# Tuning a nanobody against a Desulfatiglans receiver domain

The target is a putative response regulator receiver domain protein from Desulfatiglans.

Target sequence: MGEHPSVKVLIVEKSAEISQTLKSILEKRGFDISMEPGAEKGLQLLKEGGVALAFAGSTEEGIPTLELMRKIVMQSPMTSLILISELGNEELHEKAEGYGILGNIRPQAPTDGLDELIDTFDNIHKTLRTRK

Starting nanobody (VHH): QVQLQESGGGLVQPGGSLRLSCAASGSSFRINKMGWYRQAPGKQREQVATILAVGLTFYADSVKGRFTISRDNAKNTVYLQMNSLKPEDTAVYYCNARYREGWFNVGVSWGQGTQVTVSS

Co-folded model of the target and the binder:
Amino acid sequence: MGEHPSVKVLIVEKSAEISQTLKSILEKRGFDISMEPGAEKGLQLLKEGGVALAFAGSTEEGIPTLELMRKIVMQSPMTSLILISELGNEELHEKAEGYGILGNIRPQAPTDGLDELIDTFDNIHKTLRTRK
Amino acid sequence: QVQLQESGGGLVQPGGSLRLSCAASGSSFRINKMGWYRQAPGKQREQVATILAVGLTFYADSVKGRFTISRDNAKNTVYLQMNSLKPEDTAVYYCNARYREGWFNVGVSWGQGTQVTVSS
Repeated sequence: MGEHPSVKVLIVEKSAEISQTLKSILEKRGFDISMEPGAEKGLQLLKEGGVALAFAGSTEEGIPTLELMRKIVMQSPMTSLILISELGNEELHEKAEGYGILGNIRPQAPTDGLDELIDTFDNIHKTLRTRK
Repeated sequence: QVQLQESGGGLVQPGGSLRLSCAASGSSFRINKMGWYRQAPGKQREQVATILAVGLTFYADSVKGRFTISRDNAKNTVYLQMNSLKPEDTAVYYCNARYREGWFNVGVSWGQGTQVTVSS
């Protein structure tokens, strides 16, 4: 049995510190990581296909996180999405939850709750990563 | 935890139609996203159709124009109308739901699957 292709993850976030922290954890979990500080390049990579999970945070362009979320969902609806934002729970419930995001992590504590979100993603995609 | 039950699969000739149903049940949950996946023998499971709580729908290119996903919110049930079926549509079809319990608990449930066979 040869190696299976790694599941692709895209991190759209201008903070190198946040992106590197996420990348380190995700690589230990076996993911293949691309990092883009800009929304335009991030959306272009999603358009190419094959990205199973994306993180969407602050971008070089400075577009609102909910706007980036909507663009990702409309362009790549089969990609699971985690936001990186300071948005409060009520705003997330009212404006993001109905778009089917997996959740939100906080920029100042990006590892809090991250393992649970990755576990949820793995539950969605377990059979996609392993042939029966 | 949310339980999903699929129904409506079966054997049909090419060009035929089937309607799949997936009912969600449980306590104290909000469905954010439901969809249909399929898996043919020896192949990876693939997404077929998705409906979001905001009402947006999405389809795999291979089924656009032939399949329609819809939802009855009162029954927490989604449907997949499959028309103009082809042998390539043969697979086990799985329902998937992403849901929340409260602010922070993200849940995912899979149905047991329903077989669709398109054969002469």

The site includes the target's Glu97 to Leu102 loop, a hydrophobic patch made of Val73, Met74, Pro77 and Met78, and helical surfaces around His93 and Ile124. At the start, the binder's CDR1 lies by Glu97, CDR2 covers the hydrophobic patch and Tyr99, and CDR3 stretches from His93 to Ile124. Numbering runs sequentially along each chain, without an antibody scheme.

Every structure and every effect on binding described here is a computational prediction, not a measurement. Each variant is compared with its parent, the best design up to that point.

## 1. Thr57 to Ile and Phe58 to Val

These two CDR2 mutations are predicted to leave binding about the same. Position 57 has no steady target contact with either side chain. Phe58 rests against the target's Val73, Met74 and Pro77, while the smaller Val reaches only Pro77, and the binder's Trp110 picks up target Leu128. The aromatic ring seems dispensable, but the parent stays.

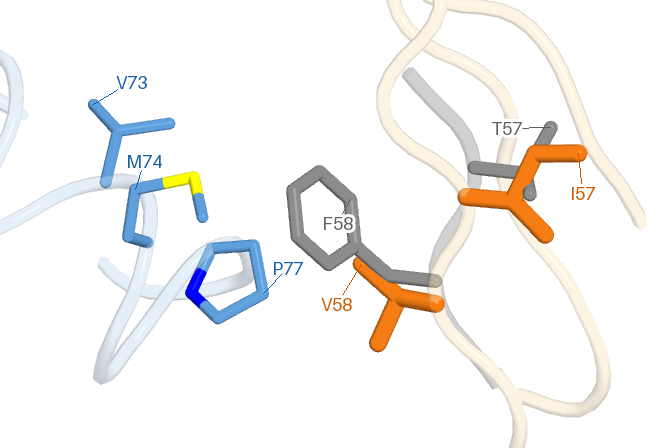
Phe58 to Val and Thr57 to Ile with target Val73, Met74 and Pro77, showing old side chains in gray, new ones in orange and target residues in blue. Each close-up shows one of several predicted models, with close polar atoms joined by dashes; a bond that most other predictions lack is treated as absent in the text.

## 2. Asn32 to Glu

Changing Asn32 to Glu in CDR1 is computed to be unfavorable. Asn32 lies against the target's Glu97, whereas Glu32 sits on Gly100, and the binder's Ala53 loses its backbone hydrogen bond with target Gly98. A new negative charge near Glu97 may unsettle the loop contacts in this particular parent. The mutation is dropped.

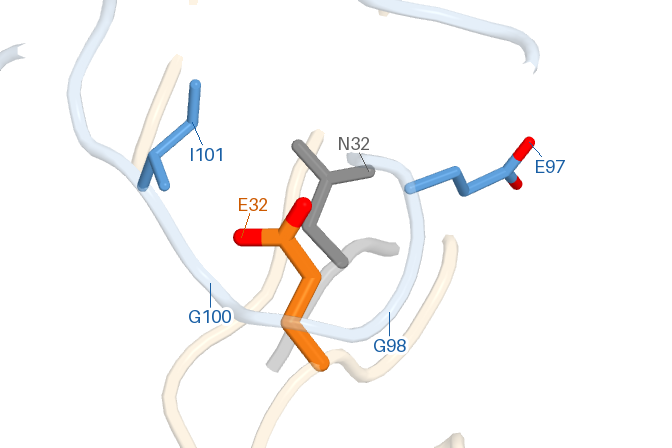
Asn32 to Glu beside target Glu97, Gly98, Gly100 and Ile101.

## 3. Arg30 to Met

With Met replacing Arg30 in CDR1, the variant is expected to be a weaker binder. Arg30 touches the target's His93 and forms a salt bridge with Glu97. Met still reaches Glu97 but has no charge to pair with it. That is the likeliest cost, although the binder's Phe58 also loses target Val73 and Met74. Arg30 is retained.

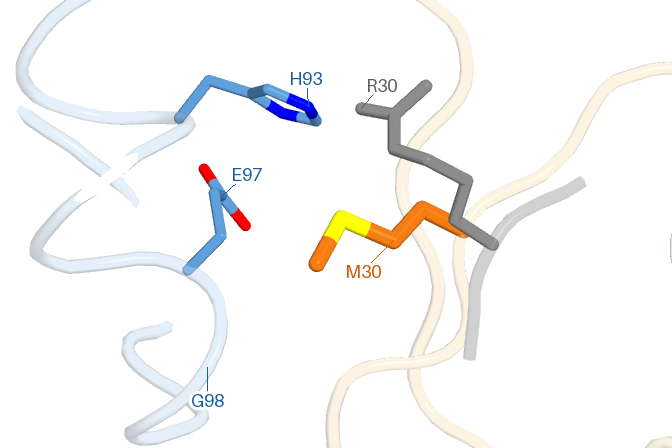
Arg30 to Met near target His93, Glu97 and Gly98.

## 4. Leu56 to Phe and Val108 to Trp

Together, these mutations are predicted to strengthen binding. In CDR2, Phe56 keeps leucine's contact with the target's Met74 and adds Tyr99. In CDR3, Trp108 meets the same target residues as Val did, Asn123 and Ile124. Both larger side chains could bury more surface, so neither can take the credit alone. This variant becomes the parent.

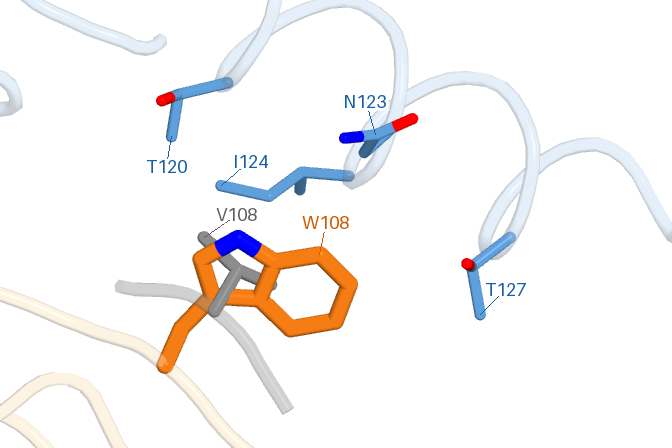
Val108 to Trp with target Thr120, Asn123, Ile124 and Thr127.

## 5. Leu52 to Ile and Arg98 to Gln

This pair is predicted to weaken binding. Ile52 in CDR2 stays on the target's Tyr99 and adds Pro77. In CDR3, Arg98 hydrogen bonds to the backbone of target Ile101 and Leu102 and leans on Leu102, while the shorter Gln only bonds to the Gly100 backbone. Poorer coverage of that loop may be responsible, though Ile52 cannot be ruled out. Neither mutation is kept.

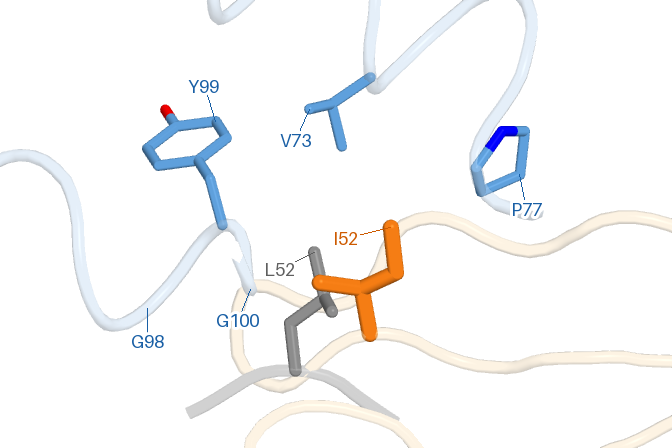
Leu52 to Ile among target Val73, Pro77, Gly98, Tyr99 and Gly100.

## 6. Trp108 to Leu

Trimming Trp108 to Leu is computed to be favorable. Leu gives up the target's Asn123 but holds on to Ile124, a natural partner for an aliphatic side chain. The binder's Asn32, Arg98 and Arg100 also gain hydrogen bonds to the backbone of target Glu97, Gly100 and Ile101, respectively. Less bulk may let the nanobody settle better against that loop. Leu108 is carried forward.

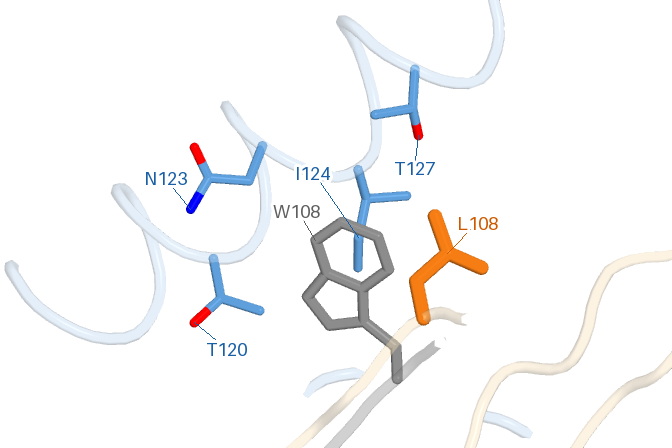
Trp108 to Leu alongside target Thr120, Asn123, Ile124 and Thr127.

## 7. Arg98 to Phe

Predicted binding hardly changes when the binder's Arg98 becomes Phe. Arg hydrogen bonds to the target's Gly100 backbone and touches Ile124. The ring cannot make that bond but spreads across Gly100, Ile101, Leu102 and Ile124. Added packing appears to roughly repay the lost polar contact, and the parent keeps Arg98.

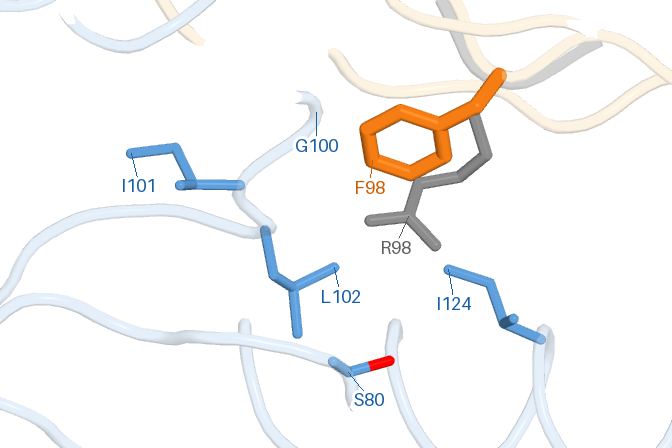
Arg98 to Phe with target Ser80, Gly100, Ile101, Leu102 and Ile124.

## 8. Asn32 to Glu, Phe58 to Val and Arg98 to Phe

Combining these three mutations is predicted to boost binding. Position 32 trades its hydrogen bonds with the target's Glu97 for bonds to the Gly98 and Gly100 backbone. Val58 contacts target Met74 and Pro77, where this parent's Phe reaches only Pro77. Phe98 lies on target Gly100, Ile101 and Leu102, giving up arginine's hydrogen bond and its Ile124 contact. The binder's Gln47, Thr50 and Leu52 also gain contacts on the hydrophobic patch.

None of the three earlier variants carrying these mutations improves on its parent, and Glu32 alone is computed to be unfavorable. Their value therefore seems to depend on one another or on the changes already made at 56 and 108. All three enter the parent.

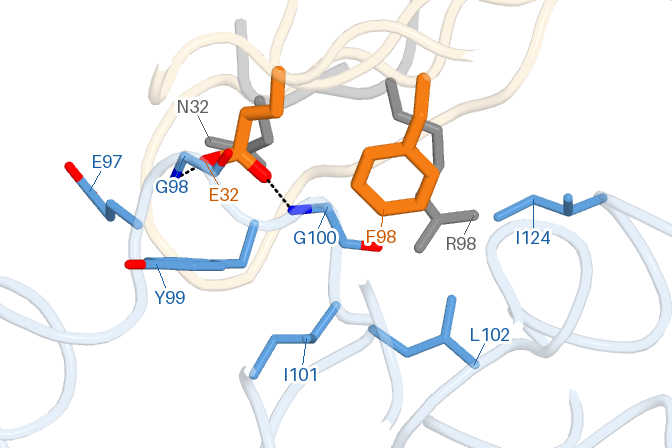
Asn32 to Glu and Arg98 to Phe with the target's Glu97 to Leu102 loop and Ile124.

## 9. Glu32 to Phe, Phe56 to Thr and Val58 to Thr

This triple variant is expected to be a much weaker binder. Phe32 touches the target's Gly100 but cannot make glutamate's hydrogen bonds to the backbone. Both threonines contact only target Pro77, so position 56 loses Met74 and Tyr99 and position 58 loses Met74. Removing polar anchoring and hydrophobic cover at once probably explains the size of the drop. The parent stands.

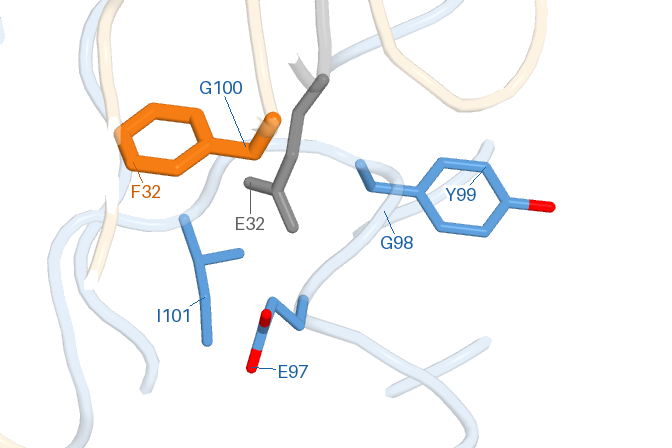
Glu32 to Phe by target Glu97, Gly98, Tyr99, Gly100 and Ile101.

## 10. Arg30 to Asp and Val54 to Ile

The computed effect of these two mutations is unfavorable. Asp30 replaces the salt bridge to the target's Glu97 with two negative charges close together. Ile54 in CDR2 touches target Gly98 and Tyr99 just as Val does. Charge reversal is the more likely culprit, in line with variant 3, and both mutations are set aside.

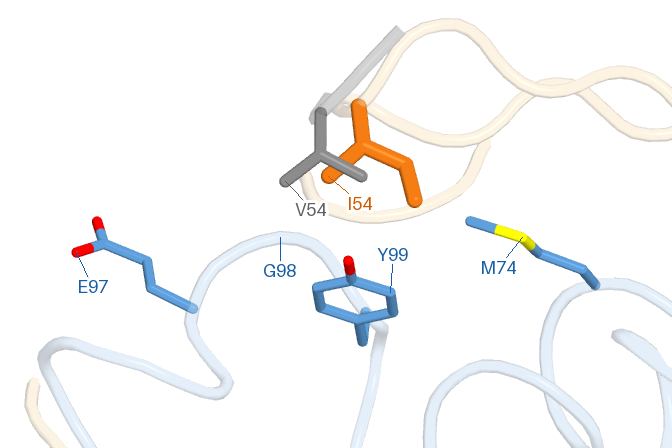
Val54 to Ile near target Met74, Glu97, Gly98 and Tyr99.

## 11. Phe56 to Asn, Val58 to Pro and Val106 to Thr

These mutations are predicted to diminish binding sharply. Asn56 hydrogen bonds to the target's Met74 backbone and touches Pro77, but the ring's packing against Met74 and Tyr99 is gone. Pro58 keeps target Pro77 and swaps Met74 for Met78. In CDR3, Val106 only grazes the target, and Thr makes no lasting contact. As in variant 9, a polar residue at 56 is a plausible cause, though it is not isolated. The variant is discarded.

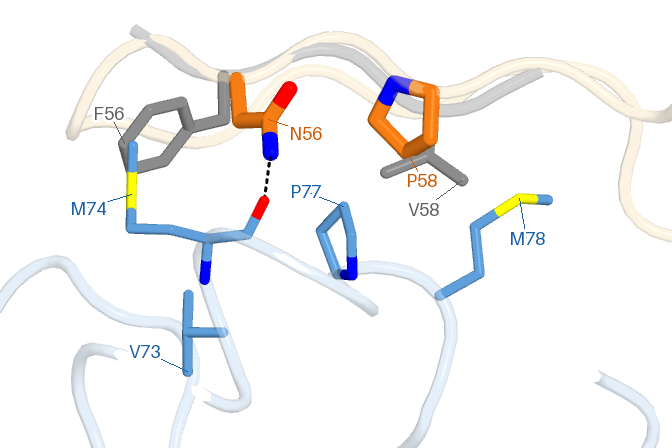
Val58 to Pro and Phe56 to Asn with target Val73, Met74, Pro77 and Met78, the old binder overlaid on the new pose.

## 12. Leu52 to Tyr and Phe56 to Ile

With these two CDR2 mutations, the nanobody is expected to be a stronger binder. Tyr52 keeps leucine's contact with the target's Val73 and extends to Tyr99. Ile56 covers target Met74 and Tyr99 as Phe does, suggesting that this position can do without a ring. The new contact between the tyrosines may supply the gain, but the mutations are only tested together. Both are carried forward.

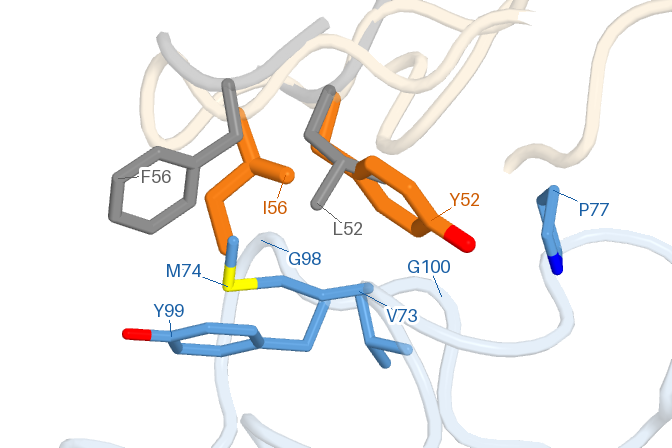
Leu52 to Tyr and Phe56 to Ile among target Val73, Met74, Pro77 and Tyr99.

## 13. Tyr52 to Asn, Arg100 to Glu and Val106 to Pro

This set is predicted to weaken binding greatly. In the parent, Tyr52 sits against the target's Val73 and Tyr99, Arg100 bonds to the target's Ile101 backbone, and Val106 brushes the surface. The variant cannot be placed on the target with confidence, so no new contacts explain the result. Lost packing, charge reversal or a proline distorting CDR3 could each contribute. The parent is unchanged.

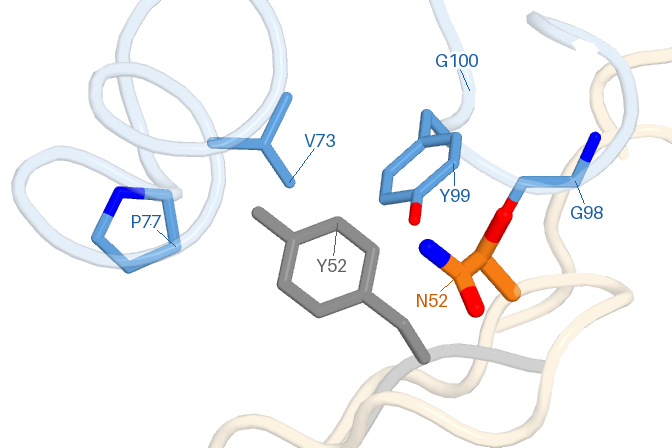
Tyr52 to Asn with target Val73, Pro77, Gly98, Tyr99 and Gly100.

## 14. Arg30 to Ser and Leu108 to Asp

Making both mutations is predicted to diminish binding. Ser30 scarcely reaches the target's Glu97, and the salt bridge disappears, while the binder's Glu32 now sits close to that same negative charge. Asp108 still meets target Ile124, but a carboxylate is a poor match for a hydrocarbon side chain. The binder's Trp103 also loses its hydrogen bonds to target His93 and Asn104. Either mutation could be costly, and neither is adopted.

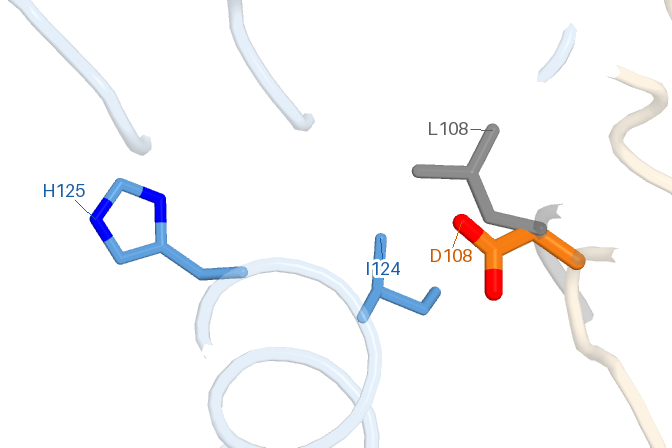
Leu108 to Asp beside target Ile124 and His125.

## 15. Lys33 to Val, Thr57 to Ile and Glu101 to Tyr

These three mutations, one in each CDR, are computed to be roughly neutral. Lys33 hydrogen bonds to the target's Pro77 backbone, whereas Val only skims Tyr99 and Gly100. Binder positions 57 and 101 have no steady contact before or after. The lysine's bond appears to be expendable in this setting, and the parent remains.

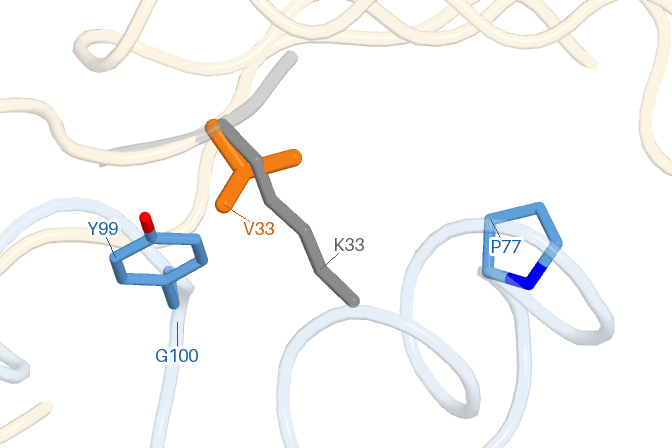
Lys33 to Val near target Pro77, Tyr99 and Gly100.

## The resulting design and what the target wants

The best design overall is variant 12, which is expected to be a much stronger binder than the starting nanobody and has a confidently predicted interface. Relative to the start, it carries Asn32 to Glu, Leu52 to Tyr, Leu56 to Ile, Phe58 to Val, Arg98 to Phe and Val108 to Leu.

Final sequence: QVQLQESGGGLVQPGGSLRLSCAASGSSFRIEKMGWYRQAPGKQREQVATIYAVGITVYADSVKGRFTISRDNAKNTVYLQMNSLKPEDTAVYYCNAFYREGWFNVGLSWGQGTQVTVSS

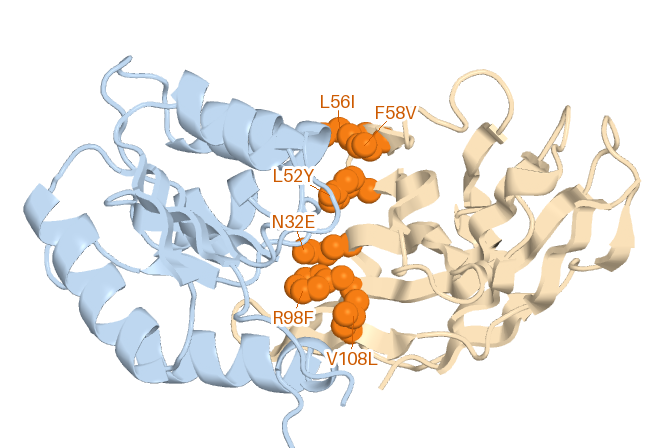
The whole final complex, with the target in pale blue, the binder in pale orange and side chains that differ from the start as orange spheres.

The predictions favor a largely hydrophobic CDR2 face, with Tyr52, Val54, Ile56 and Val58 covering the target's Val73, Met74, Pro77 and Tyr99. In CDR1 they favor a positive Arg30 opposite target Glu97. Glu32, which bonds to the target loop's backbone, is favored in the company of Val58 and Phe98, but not alone in the starting design.

In CDR3, the favored design lays the Phe98 ring on that loop and puts an aliphatic Leu108, preferred over Trp, against target Ile124. It also keeps Arg100 on the target's Ile101 backbone and Trp103 against target His93 and Asn104, though neither is tested on its own.

The predictions argue against removing or reversing the charge at binder position 30. On the less direct evidence of combined mutations, they also discourage small polar residues at 52, 56 and 58, Phe at 32, acidic residues at 100 or 108, and proline at 58 or 106.